# A minibinder for a MarR family regulator

Our target is a MarR family EPS-associated transcriptional regulator from Candidatus Marithrix sp. Canyon 246, or possibly one domain of it. The site combines a helical surface with neighbouring loop residues.

Here is the target: WWVSLSLYPPYDNITKLMIKNMKLNTTHFNLLRLLEQNSNINQRAIAKELQISLGKANYCLIKLINDGYIKTTKTGKNKFLYIYTLTFKGIQTKAKLTVQFLKSKIERSKQLQAEIEELNQEVQRLITKT

And here is our starting binder, 78 residues long: GREELLAQRKALFAKMDKTYTYYYDLQDEAEAKVKSPSSSPEEKKRYADLWDQLEAENKAARKPQQAEMDKIMDALAQ

Every structure and outcome we discuss is a computed prediction, plausible but untested by experiment.

The binder presents two helices. Its first runs past target Tyr59, Leu54 and Arg44 to the loop residue Phe80, and its second returns past target Tyr82, Asn58 and Tyr59. Each trial alters the best design so far, which we call the parent sequence.

## 1. Position 48

Basically, tyrosine in place of Ala48 pushes predicted binding sharply downward. In the parent sequence, this second-helix alanine hydrogen-bonds through its backbone to target Lys79. The variant has no reliable pose, perhaps because such a close approach leaves little room for a ring.

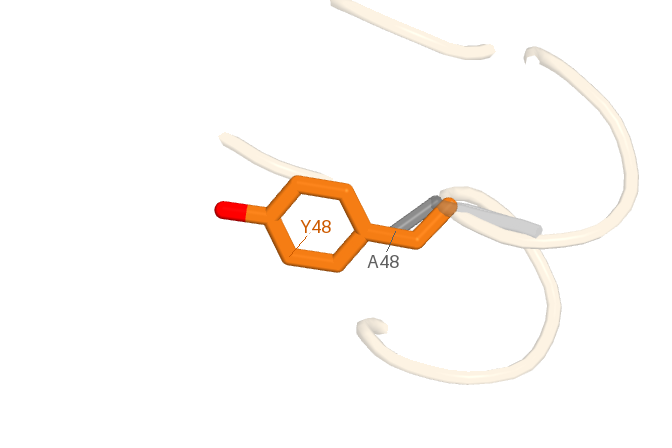
Tyrosine (orange) in place of Ala48 (gray), without target residues, which are blue in close-ups that include them. Dashes in these pictures mark polar contacts in a single prediction; a bond that most other predictions lack is treated as absent in the text.

## 2. Position 20

Against the target, lysine in place of Tyr20 makes for a far worse predicted binder. From the first helix, the tyrosine hydrogen-bonds to target Gln43 and rests against Leu54 and Asn58. With lysine, no convincing complex forms, suggesting that this patch resists a charge where the ring sat.

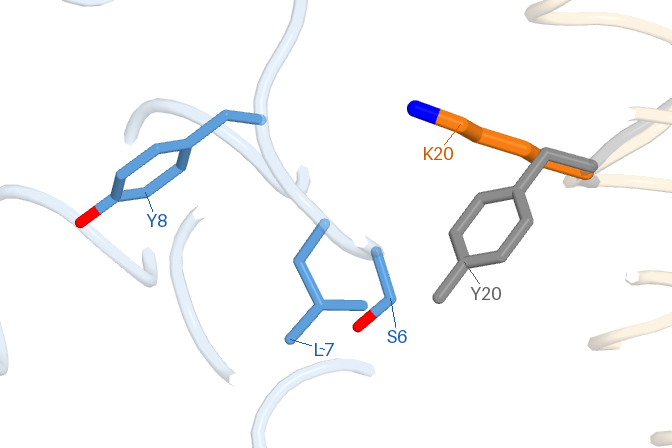
Lysine in place of Tyr20, with target Ser6, Leu7 and Tyr8.

## 3. Positions 48 and 51

With arginine in place of Ala48 and alanine in place of Trp51, this binder is expected to bind far more weakly. The original residues meet target Lys79 and Phe80, respectively, and the new pose is uncertain. Crowding the loop or losing aromatic packing could each be responsible.

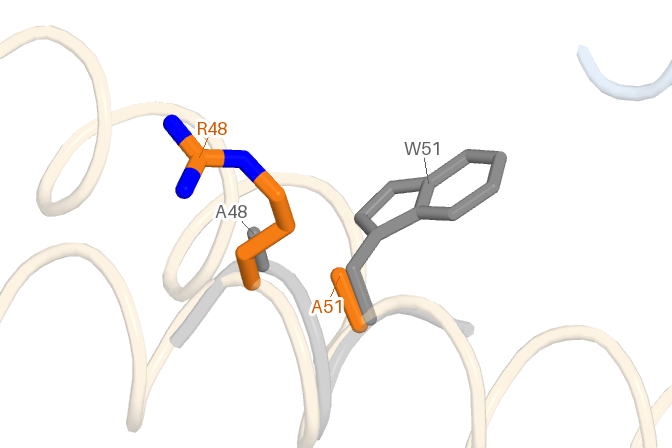
Arginine in place of Ala48 and alanine in place of Trp51.

## 4. Position 73

The affinity prediction for leucine in place of Met73 is a steep decline from the parent sequence. Late in the second helix, the methionine lies against target Tyr59. Leucine is also hydrophobic, yet the binder cannot be placed reliably, and the contacts do not tell us why.

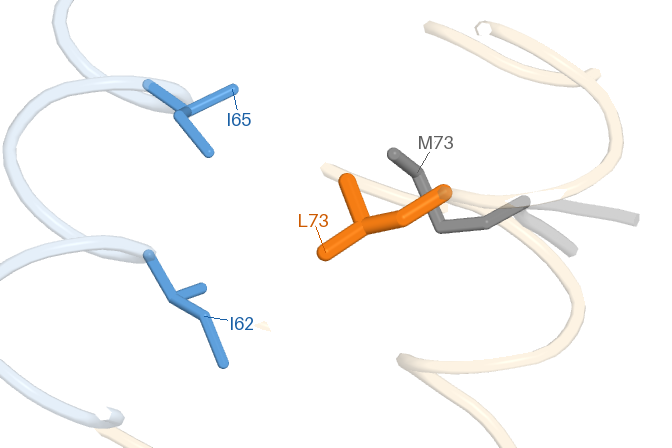
Leucine in place of Met73, with target Ile62 and Ile65.

## 5. Position 66

Basically, histidine in place of Gln66 pushes modelled binding upward. This second-helix position keeps its contacts with target Tyr59 and Ile62, and adds packing and a hydrogen bond to Asn58. Binder Tyr24 also gains contact with target Leu54. A polar ring plausibly suits this partly polar, partly greasy patch. We carry His66 forward.

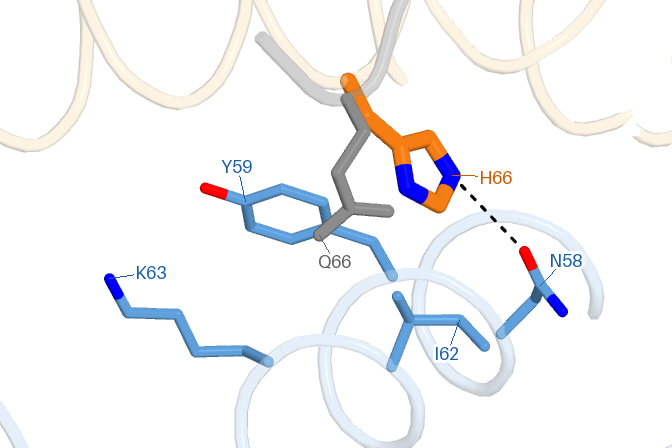
Histidine in place of Gln66, with target Asn58, Tyr59, Ile62 and Lys63.

## 6. Position 70

Against the target, tyrosine in place of Asp70 makes for a much worse binder in the prediction. One turn beyond His66, the aspartate touches target Tyr59 and hydrogen-bonds to it. Tyrosine leaves no dependable pose, possibly because its long ring cannot reproduce that short polar link.

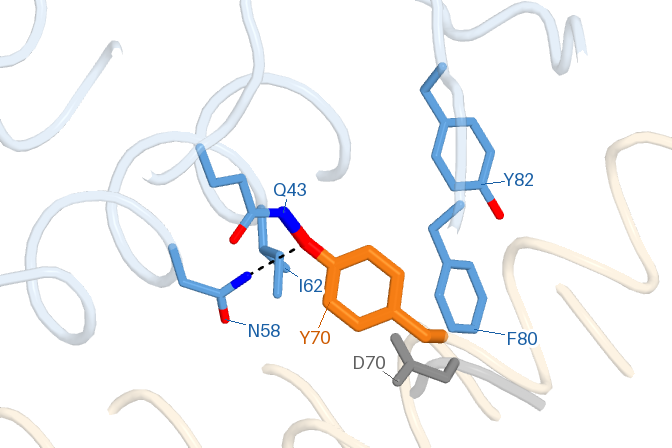
Tyrosine in place of Asp70, with target Gln43, Asn58, Ile62, Phe80 and Tyr82.

## 7. Position 31

With isoleucine in place of Glu31, this binder is predicted to bind more strongly. Both side chains reach from the first helix to target Phe80, but a hydrocarbon is probably a better neighbour for that ring than a carboxylate. The gain comes despite binder Lys35 leaving Phe80 and binder Ala48 losing its bond to target Lys79. Ile31 joins the parent sequence.

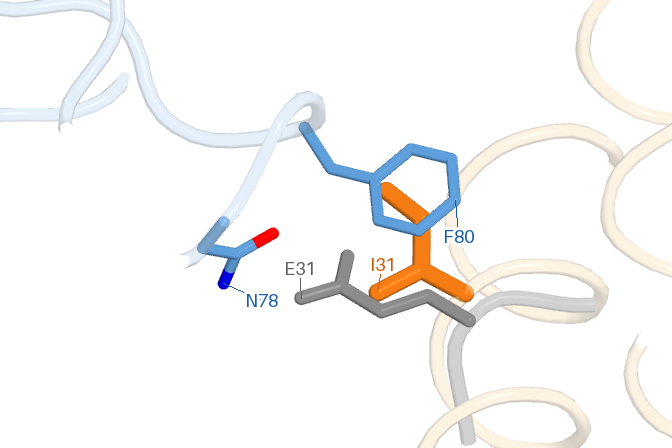
Isoleucine in place of Glu31, with target Asn78 and Phe80.

## 8. Position 17

For glutamate in place of Asp17, computed affinity declines from the parent sequence. Either acid, on the first helix, touches target Ser53 and hydrogen-bonds to the backbone of Leu54 and Gly55. Glutamate even adds packing against Leu54, so lost contacts cannot explain this. Its extra length may strain the geometry. We keep aspartate.

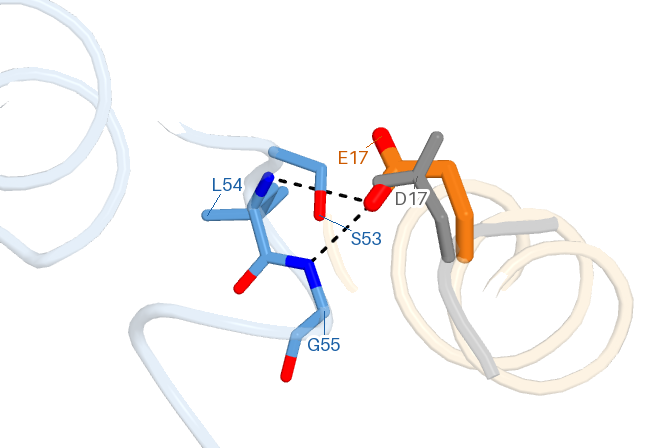
Glutamate in place of Asp17, with target Ser53, Leu54 and Gly55.

## 9. Positions 20 and 34

Basically, phenylalanine in place of Tyr20 and isoleucine in place of Val34 leave predicted binding about where it was. Phenylalanine keeps the ring's packing but gives up hydrogen bonds to target Gln43 and Asn58. Isoleucine, like valine, touches target Phe80. The hydroxyl looks dispensable, unless the replacements offset each other. Neither is kept.

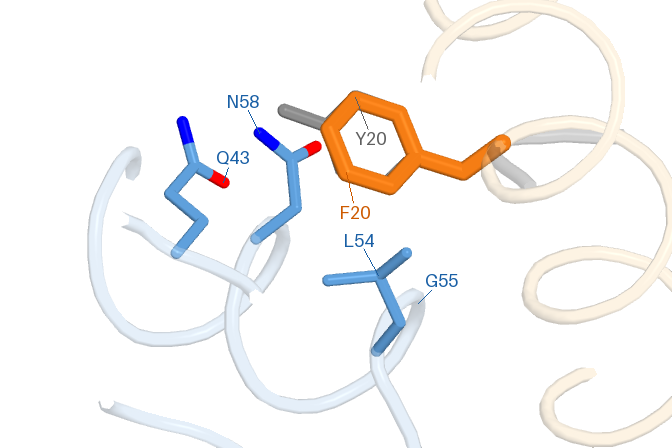
Phenylalanine in place of Tyr20, with target Gln43, Leu54, Gly55 and Asn58.

## 10. Position 69

Against the target, glutamine in place of Met69 makes for a far poorer modelled binder. This second-helix methionine presses against target Tyr59, and the variant has no trustworthy pose. The side chains are similar in length, so the likely problem is a polar amide where nonpolar packing is needed.

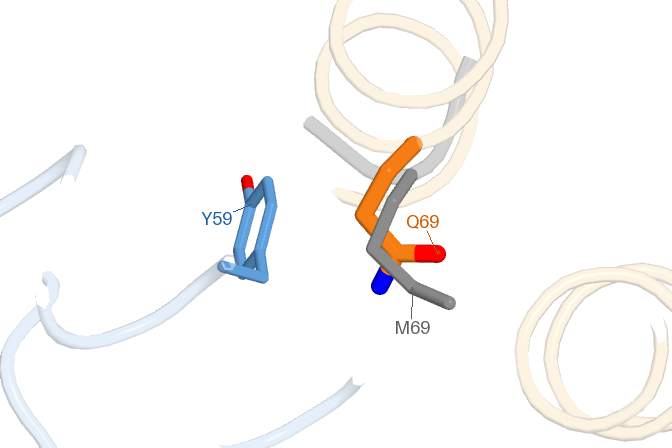
Glutamine in place of Met69, with target Tyr59.

## 11. Positions 21 and 69

With tryptophan in place of Thr21 and glutamate in place of Met69, expected binding is far weaker. The threonine only grazes target Arg44 and Leu54, while the methionine meets Tyr59. The new arrangement is uncertain. Given the previous trial, losing methionine could be enough, so we cannot judge the tryptophan.

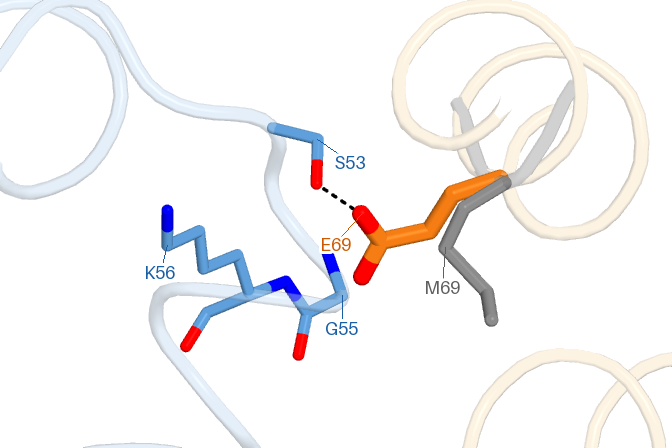
Glutamate in place of Met69, with target Ser53, Gly55 and Lys56.

## 12. Positions 20 and 73

The affinity prediction for leucine in place of Tyr20 and glutamate in place of Met73 is an improvement over the parent sequence. Leucine drops tyrosine's hydrogen bonds and its packing with target Gln43 and Gly55, retaining Leu54 and Asn58. Glutamate settles against target Tyr59, which the methionine by now only brushes.

Around them, binder Phe13 and Met16 reach target Gly55, and binder Tyr24 hydrogen-bonds to target Gln43, although binder Asp17 loses target Ser53. The smaller leucine may let the first helix sit closer, but we cannot credit either replacement alone. Both go forward.

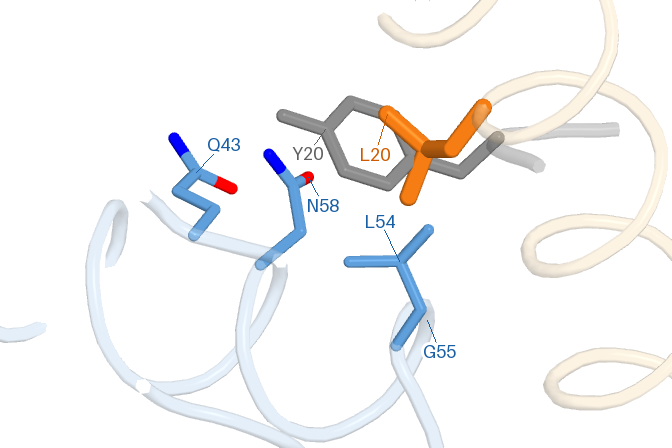
Leucine in place of Tyr20, with target Gln43, Leu54, Gly55 and Asn58.

## 13. Positions 51 and 65

Basically, tyrosine in place of Trp51 and histidine in place of Gln65 push computed binding neither way. Tyrosine still meets target Phe80, suggesting that a smaller aromatic can serve. Position 65 makes no lasting contact in either form, and binder Met16 loses target Tyr59. The parent sequence stands.

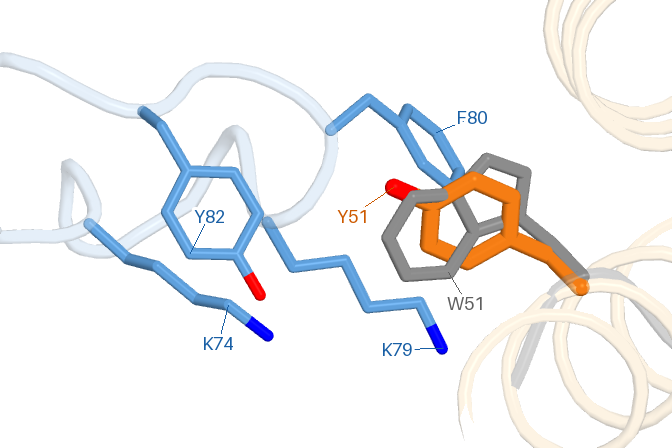
Tyrosine in place of Trp51, with target Lys74, Lys79, Phe80 and Tyr82.

## 14. Positions 59 and 66

Against the target, tyrosine in place of the binder's Lys59 and valine in place of His66 make for an essentially unchanged predicted binder. The lysine skims target Tyr82, and its replacement finds no stable partner. Valine retains target Tyr59 and Ile62 but loses Asn58, while binder Met16 loses target Gly55. Packing may therefore matter more here than histidine's hydrogen bond. We adopt neither replacement.

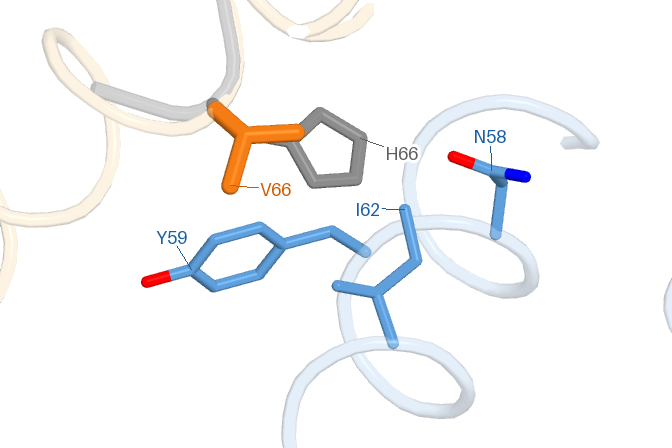
Valine in place of His66, with target Asn58, Tyr59 and Ile62.

## 15. Position 35

With tyrosine in place of Lys35, this binder is expected to bind about as strongly as before. Late in the first helix, the lysine has no regular partner, whereas tyrosine hydrogen-bonds to target Asn78 and leans on Phe80. Why these additions bring no gain is unclear. Lysine stays.

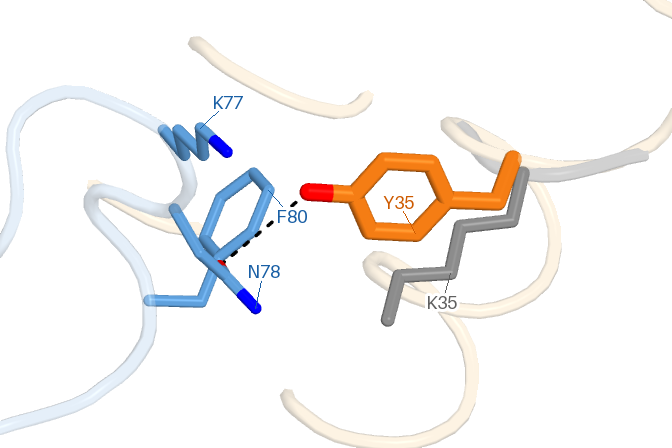
Tyrosine in place of Lys35, with target Lys77, Asn78 and Phe80.

## 16. Position 17

For tyrosine in place of Asp17, predicted affinity falls far below that of the parent sequence. Aspartate hydrogen-bonds to the backbone of target Leu54 and Gly55, and with tyrosine no credible pose emerges. Together with the glutamate result, this suggests that a short acid best fits the exposed amides where a target helix begins.

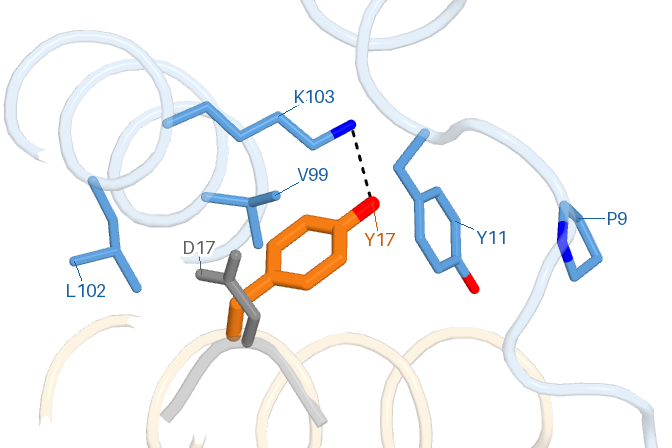
Tyrosine in place of Asp17, with target Pro9, Tyr11, Val99, Leu102 and Lys103.

## What this target wants

Our best design carries Leu20, Ile31, His66 and Glu73. It is predicted to be far better than the start, with a confidently modelled interface.

Here is its sequence: GREELLAQRKALFAKMDKTLTYYYDLQDEAIAKVKSPSSSPEEKKRYADLWDQLEAENKAARKPQHAEMDKIEDALAQ

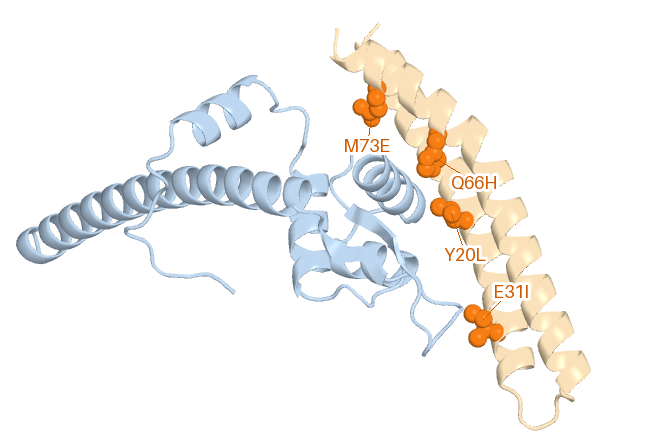
The final complex, with the target pale blue, the binder pale orange and the replaced side chains as orange spheres.

On the binder's first helix, the predictions favor aspartate at 17 for the target backbone and an uncharged, hydrophobic side chain at 20 beside target Leu54. Binder Tyr24 bonds to target Gln43 and binder Asp25 pairs with target Arg44, though neither is tested.

Around target Tyr59, they favor keeping binder Met69 and Asp70, alongside Phe13 and Met16, with histidine or perhaps valine at 66. Glu73 is supported only together with Leu20. Around target Phe80, they favor nonpolar side chains at binder positions 31 and 34 and, probably, an aromatic at 51.

The predictions argue against lengthening Asp17, putting lysine at 20, enlarging Ala48 or making position 69 polar, and against tyrosine at 70 or leucine at 73.